Mutating a nanobody against D-inositol 3-phosphate glycosyltransferase

The target, D-inositol 3-phosphate glycosyltransferase from Agromyces: MSVRAIQDRETWKGRLSEQEEDVLAELPSAFILGASRFVRYKKLEEAIRVGEAARMPVVIAGAGPDGQYLRQAAASGSVKVRFIDAPSDAMLYALYEHADVFVFAAVEDFGIMPVEAMAAGTPVIVNSIGGAREPVERIGGGAVLRGSTDNDIRRALKEALSADRDSMRVGAQAFDAEEFDSSILRWKEESIA

The starting nanobody, numbered sequentially like the target: DVQLVESGGGSVQAGGSLRLSCAASGRLSINGIMAWFRQAPGKEREFVVAIRMLLEKTSYADSVKGRFTISVDNAKDTVYLQMNSLKPEDTAVYYCAAKEYSPRVPEPYKYWGLGTQVTVSS

All structures here are modeled, and every binding effect is a prediction drawn from them, not a measurement.

1. If we make I30L/L54I/Y101F, do we lose affinity? The binder's Ile30 (CDR1) rests on target Ala54 and Arg154, Leu54 (CDR2) on target Leu157 and Lys158, and Tyr101 (CDR3) grazes target Ala30 and Asp100. Prediction: yes, affinity falls. Leu30 adds contact with target Arg55, but Ile54 leaves target Leu157, and binder Arg104 loses a hydrogen bond to target His98. Those losses may outweigh the gain.

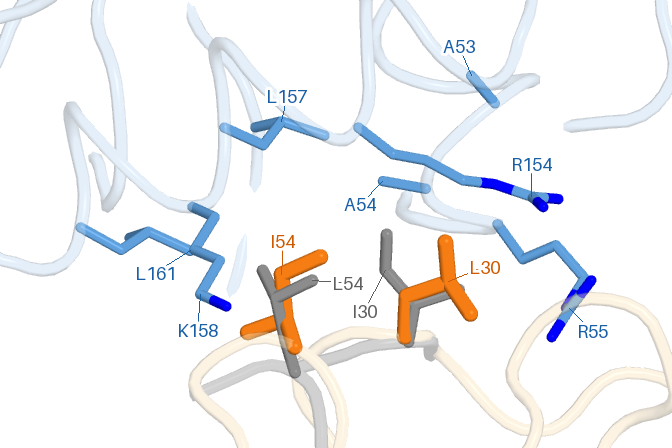
I30L/L54I near target Ala54, Arg154, Leu157 and Lys158, with old side chains gray, new ones orange and target residues blue. Each close-up shows one of several predicted models, with close polar atoms joined by dashes; some don't hold up in repeat predictions, and the text doesn't count them.

2. Is L28I/S29R/R52Y/L55Y a stronger or weaker binder than the parent sequence? In CDR1, Leu28's backbone hydrogen-bonds to target Arg55 and Ser29 skims target residues 54–56. In CDR2, Arg52 brushes target Leu161 and Leu55 leans on target Lys158 and Leu161. Prediction: much weaker. The nanobody docks differently, with Arg29 pairing with target Glu134 and both tyrosines near target Ala177. The bulkier residues may not fit the original site.

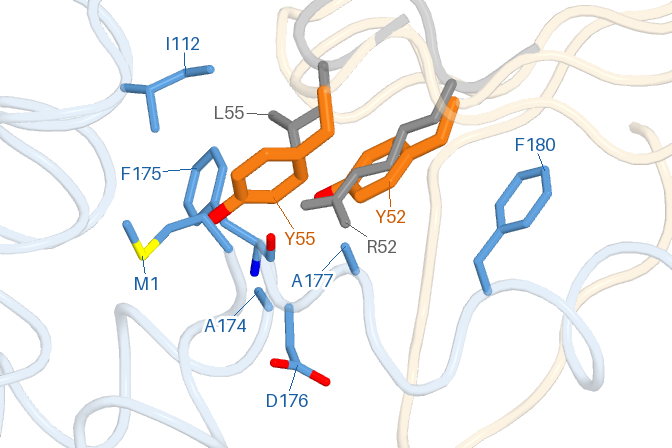
R52Y/L55Y near target Met1, Ile112, Phe175 and Ala177, with the old binder laid onto the new pose.

3. What happens to binding in the P103T mutant? Pro103, in CDR3, only grazes target Arg165. Prediction: it likely goes up, and this mutant becomes the parent sequence. Thr103 touches Arg165 just as lightly, so the contacts do not explain the gain. Removing proline's ring may let the loop settle better.

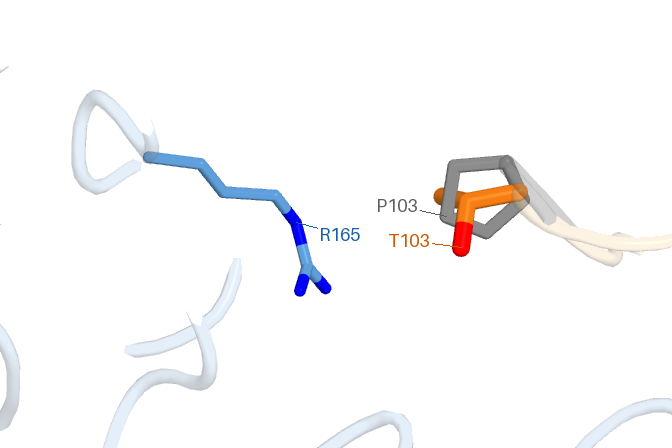
P103T beside target Arg165.

4. With R27K/S29I/S102G/R104N, is binding tightened or loosened? In CDR1, Arg27 contacts target Arg55 and Ser78, while Ser29 is marginal. In CDR3, Ser102 and Arg104 hydrogen-bond to the target backbone at Ser29 and Pro28, respectively, and Arg104 lies against target His98. Prediction: greatly loosened, by the look of it. No reliable complex emerges, perhaps because two CDR3 anchors are shortened at once.

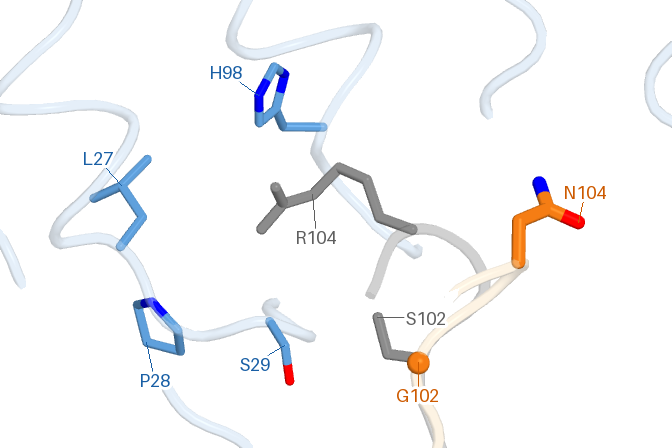
S102G/R104N near target Pro28, Ser29 and His98, with the mutant laid onto the earlier design's pose.

5. Relative to the parent sequence, would R52Y/L54A/S102N raise or lower binding? The binder's Arg52 skims target Leu161, Leu54 covers target Leu157 and Lys158, and Ser102 bonds to target Ser29. Prediction: lower it sharply, most likely. The model finds no convincing placement. Alanine would cover less of the target helix and asparagine could crowd the target loop, but neither effect is isolated.

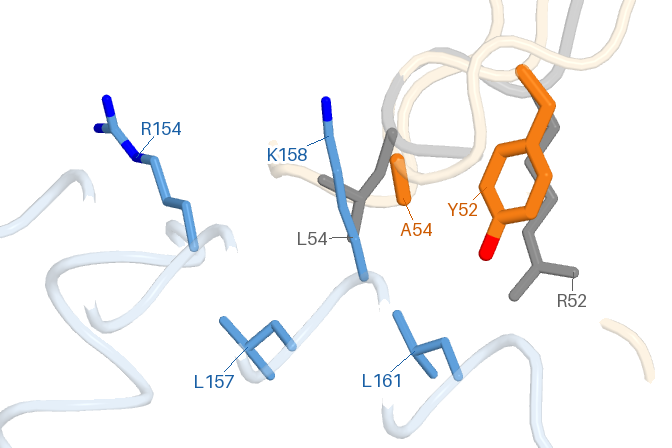
R52Y/L54A with target Arg154, Leu157, Lys158 and Leu161.

6. How is the thermodynamic favorability of binding affected by I30V? The binder's Ile30 makes a backbone-to-backbone hydrogen bond with target Ala54 and nestles against that residue and Arg154. Prediction: it is essentially unaffected, and the parent sequence stays. Val30 keeps all these contacts, suggesting that isoleucine's extra carbon adds little.

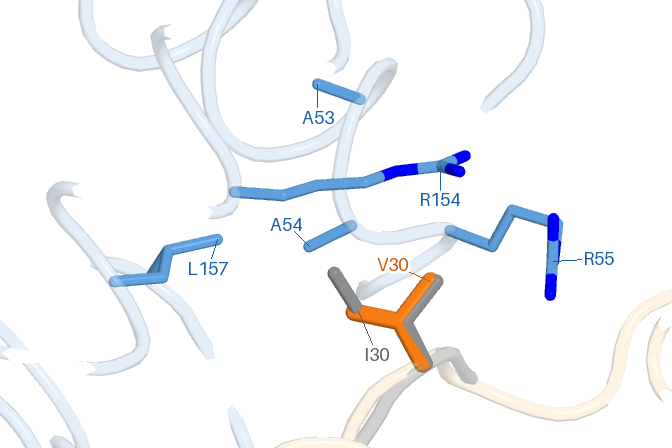
I30V beside target Ala54 and Arg154.

7. If we make S29D/I30L/L55V/R104W, do we lose affinity? The binder's Ser29 and Ile30 sit by target Ala54, Leu55 rests on target Lys158 and Leu161, and Arg104 engages target Pro28 and His98. Prediction: yes, affinity falls steeply. The mutant has no dependable docking position. Tryptophan cannot reproduce arginine's hydrogen bonding and valine has less reach than leucine, though any of the mutations could contribute.

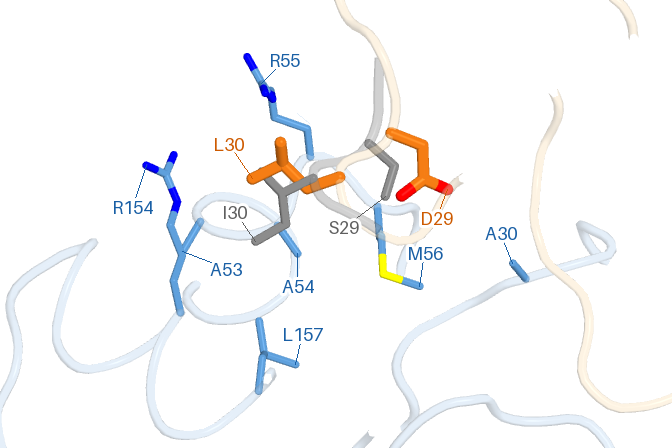
S29D/I30L near target Ala54, Arg55, Met56 and Arg154.

8. Is I30V/T103P/E107K a stronger or weaker binder than the parent sequence? The binder's Ile30 meets target Ala54 and Arg154, Thr103 brushes target Arg165, and Glu107 (CDR3) hydrogen-bonds to target Ser29. Prediction: weaker. Val30 holds its contacts, but Lys107 drops the hydrogen bond, and binder Ser102 and Arg104 lose their bonds to the target backbone. Since I30V alone is neutral, the returning proline and the charge reversal are the likelier causes.

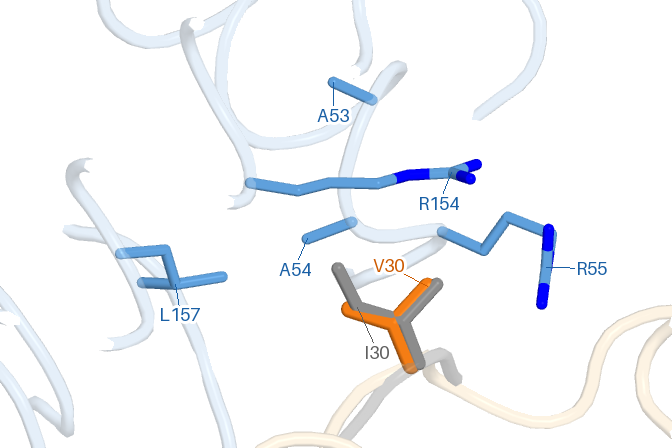
I30V with target Ala54, Arg55 and Arg154.

9. What happens to binding in the S29P mutant? The binder's Ser29 lightly touches target Ala54, Arg55 and Met56. Prediction: it likely goes down. Pro29 touches the same residues, but binder Arg27 loses its hydrogen bond to target Ser78, and Leu55 comes off target Lys158. In this background, proline may shift how the loops sit.

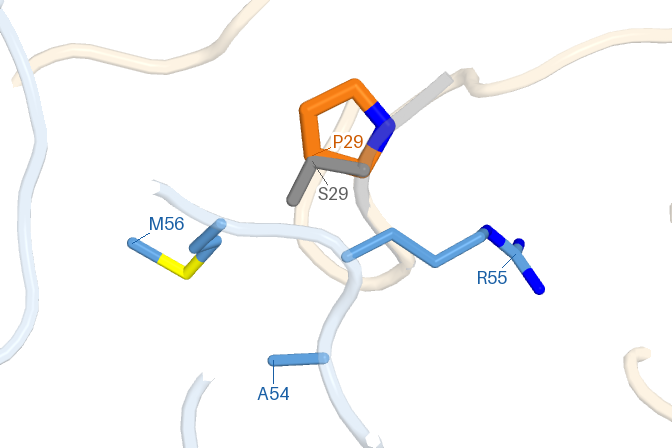
S29P beside target Ala54, Arg55 and Met56.

10. With R104D, is binding tightened or loosened? The binder's Arg104 hydrogen-bonds to the backbone of target Pro28 and lies along target His98. Prediction: greatly loosened, by the look of it. Asp104 scarcely reaches His98, and binder Val105 slips off target Ser29. Backbone carbonyls need a hydrogen-bond donor, so a short, negative side chain is probably a poor match.

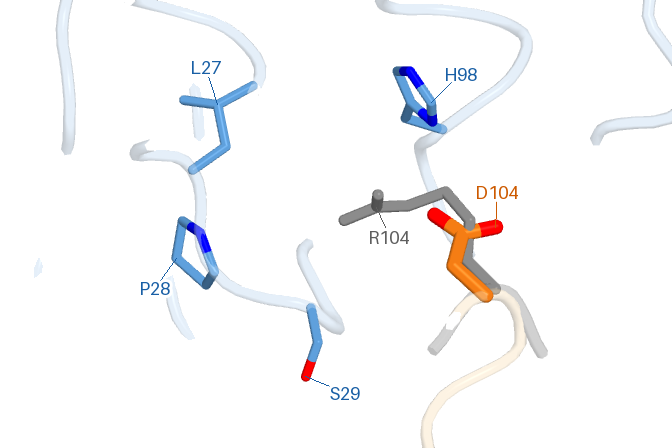
R104D near target Pro28, Ser29 and His98.

11. Relative to the parent sequence, would R27K raise or lower binding? The binder's Arg27 lies against target Arg55 and hydrogen-bonds to the backbone of target Ser78. Prediction: neither; it would likely leave binding about unchanged, so Arg27 stays. Lys27 only skims both residues, which suggests that these contacts are dispensable.

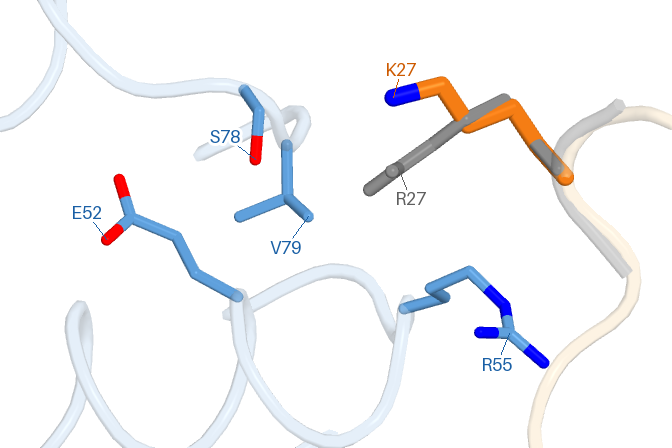
R27K beside target Arg55 and Ser78.

12. How is the thermodynamic favorability of binding affected by S29P/I30V/T103R/P106K? The binder's Ser29 grazes target residues 54–56, Ile30 meets target Ala54 and Arg154, Thr103 brushes target Arg165, and Pro106 (CDR3) has no lasting contact. Prediction: it goes up, and all four mutations are carried forward. Arg103 hydrogen-bonds to the backbones of target Glu97 and Ala99 and lies against target Arg165 despite their like charges. Binder Asn31 gains contact with target Leu161, while Lys106 stays clear of the target. Arg103 plausibly drives the gain, since S29P alone hurts and I30V is neutral, but it is not isolated.

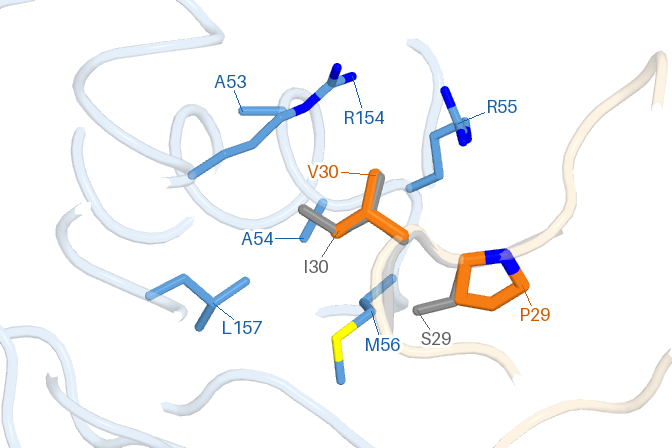
S29P/I30V near target Ala54, Arg55, Met56 and Arg154.

13. If we make N31D/L54I/E100K, do we lose affinity? The binder's Asn31 (CDR1) rests on target Leu161, Leu54 covers target Leu157 and Lys158, and Glu100 (CDR3) has no stable contact. Prediction: no, we gain it, and this becomes the parent sequence. Asp31 stays on Leu161, Ile54 spans all three of those helix residues, and Lys100 hydrogen-bonds to target Ser29. Either new contact may help. Ile54 covers less in mutant 1, so its fit seems to depend on context.

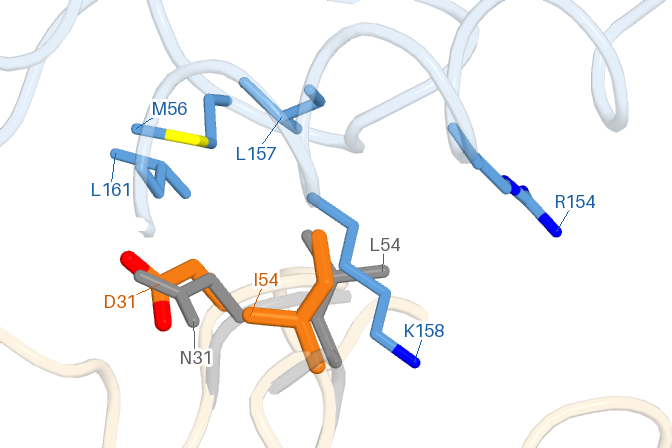
N31D/L54I with target Leu157, Lys158 and Leu161.

14. Is P29S/I54L/R103P/E107L a stronger or weaker binder than the parent sequence? The binder's Pro29 skims target residues 54–56, Ile54 covers target Leu157, Lys158 and Leu161, Arg103 bonds to target Glu97 and Ala99, and Glu107 bonds to target Ser29. Prediction: much weaker. Leu54 misses Leu161, Pro103 retains only contact with target Arg165, and both Leu107 and Lys100 lack the hydrogen bond to target Ser29. The loss of CDR3's polar contacts is a likely cause.

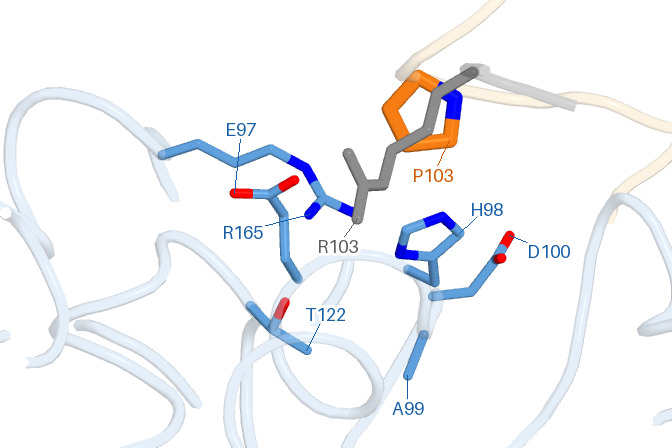
R103P near target Glu97, Ala99 and Arg165.

15. What happens to binding in the L28A/E56L/R103P mutant? The binder's Leu28 bonds through its backbone to target Arg55, Glu56 (CDR2) grazes target Lys158, and Arg103 engages target Glu97, Ala99 and Arg165. Prediction: it likely drops a long way. No trustworthy binding mode appears. Proline cannot donate Arg103's hydrogen bonds, although the other mutations may share the blame.

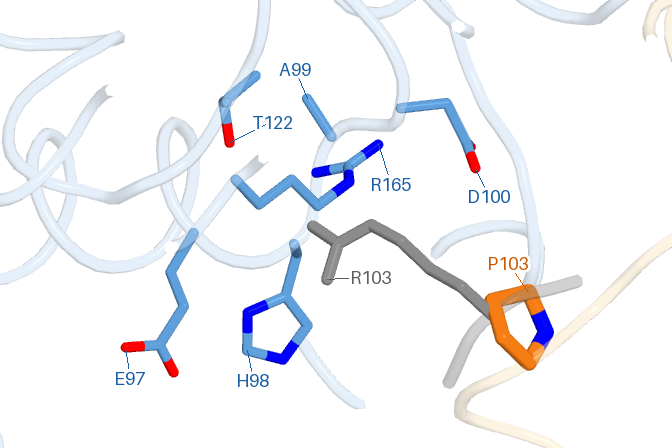
R103P near target Glu97, Ala99 and Arg165, with the mutant laid onto the earlier design's pose.

16. With R27N/Y101L/V105N, is binding tightened or loosened? The binder's Arg27 lies against target Arg55, Tyr101 brushes target Ala30, and Val105 (CDR3) rests on target Ser29. Prediction: greatly loosened, by the look of it. All three new residues make only faint contact, and binder Arg104 loses its hydrogen bond to the backbone of target His98. Because position 27 tolerates lysine, the CDR3 mutations may matter more, perhaps by unsettling Arg104.

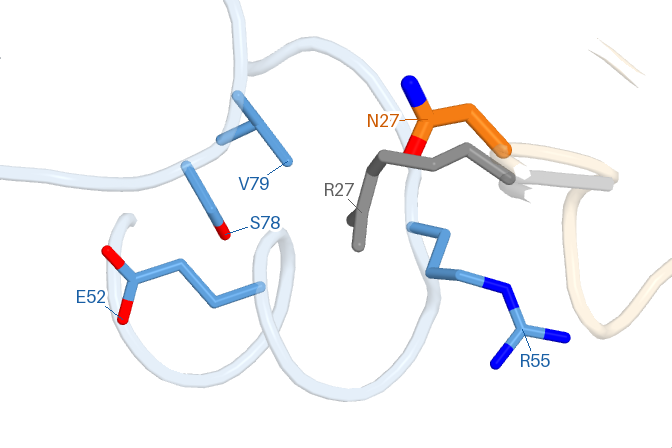
R27N near target Arg55 and Ser78.

The best design is mutant 13, which carries S29P/I30V/N31D/L54I/E100K/P103R/P106K. It has a confidently modeled interface and is predicted to bind far better than the start.

Its sequence: DVQLVESGGGSVQAGGSLRLSCAASGRLPVDGIMAWFRQAPGKEREFVVAIRMILEKTSYADSVKGRFTISVDNAKDTVYLQMNSLKPEDTAVYYCAAKKYSRRVKEPYKYWGLGTQVTVSS

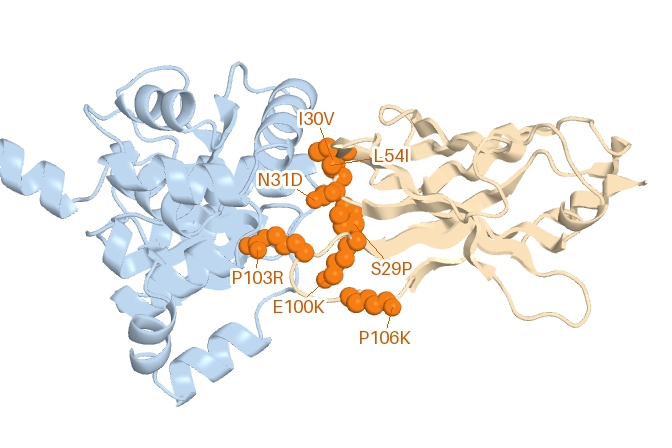
The whole final complex, with the target pale blue, the binder pale orange and side chains that differ from the start as orange spheres.

The predictions favor a binder that holds three neighboring patches. At target Ala54 and Arg55, they favor backbone hydrogen bonds from binder positions 28 and 30, valine or isoleucine at 30, and a salt bridge from framework Asp77, which is never varied. Along the target helix bearing Leu157, Lys158 and Leu161, they favor sizable aliphatic side chains, here Ile54 and Leu55.

At target Pro28, Ser29 and residues 97–99, the predictions favor long hydrogen-bond donors that reach the backbone: Arg104, the best-supported anchor, and probably Arg103. Binder Lys100, Ser102 and Glu107 add polar contacts to target Ser29, with Val105 alongside.

The clearest things to avoid are aspartate at binder position 104 and proline at 103. Proline at 29 is unfavorable alone, though the best design carries it. Tyrosine at 52, shrinking 54 or 55, and replacing Glu107 also accompany weaker predicted binding, but only in combination with other mutations.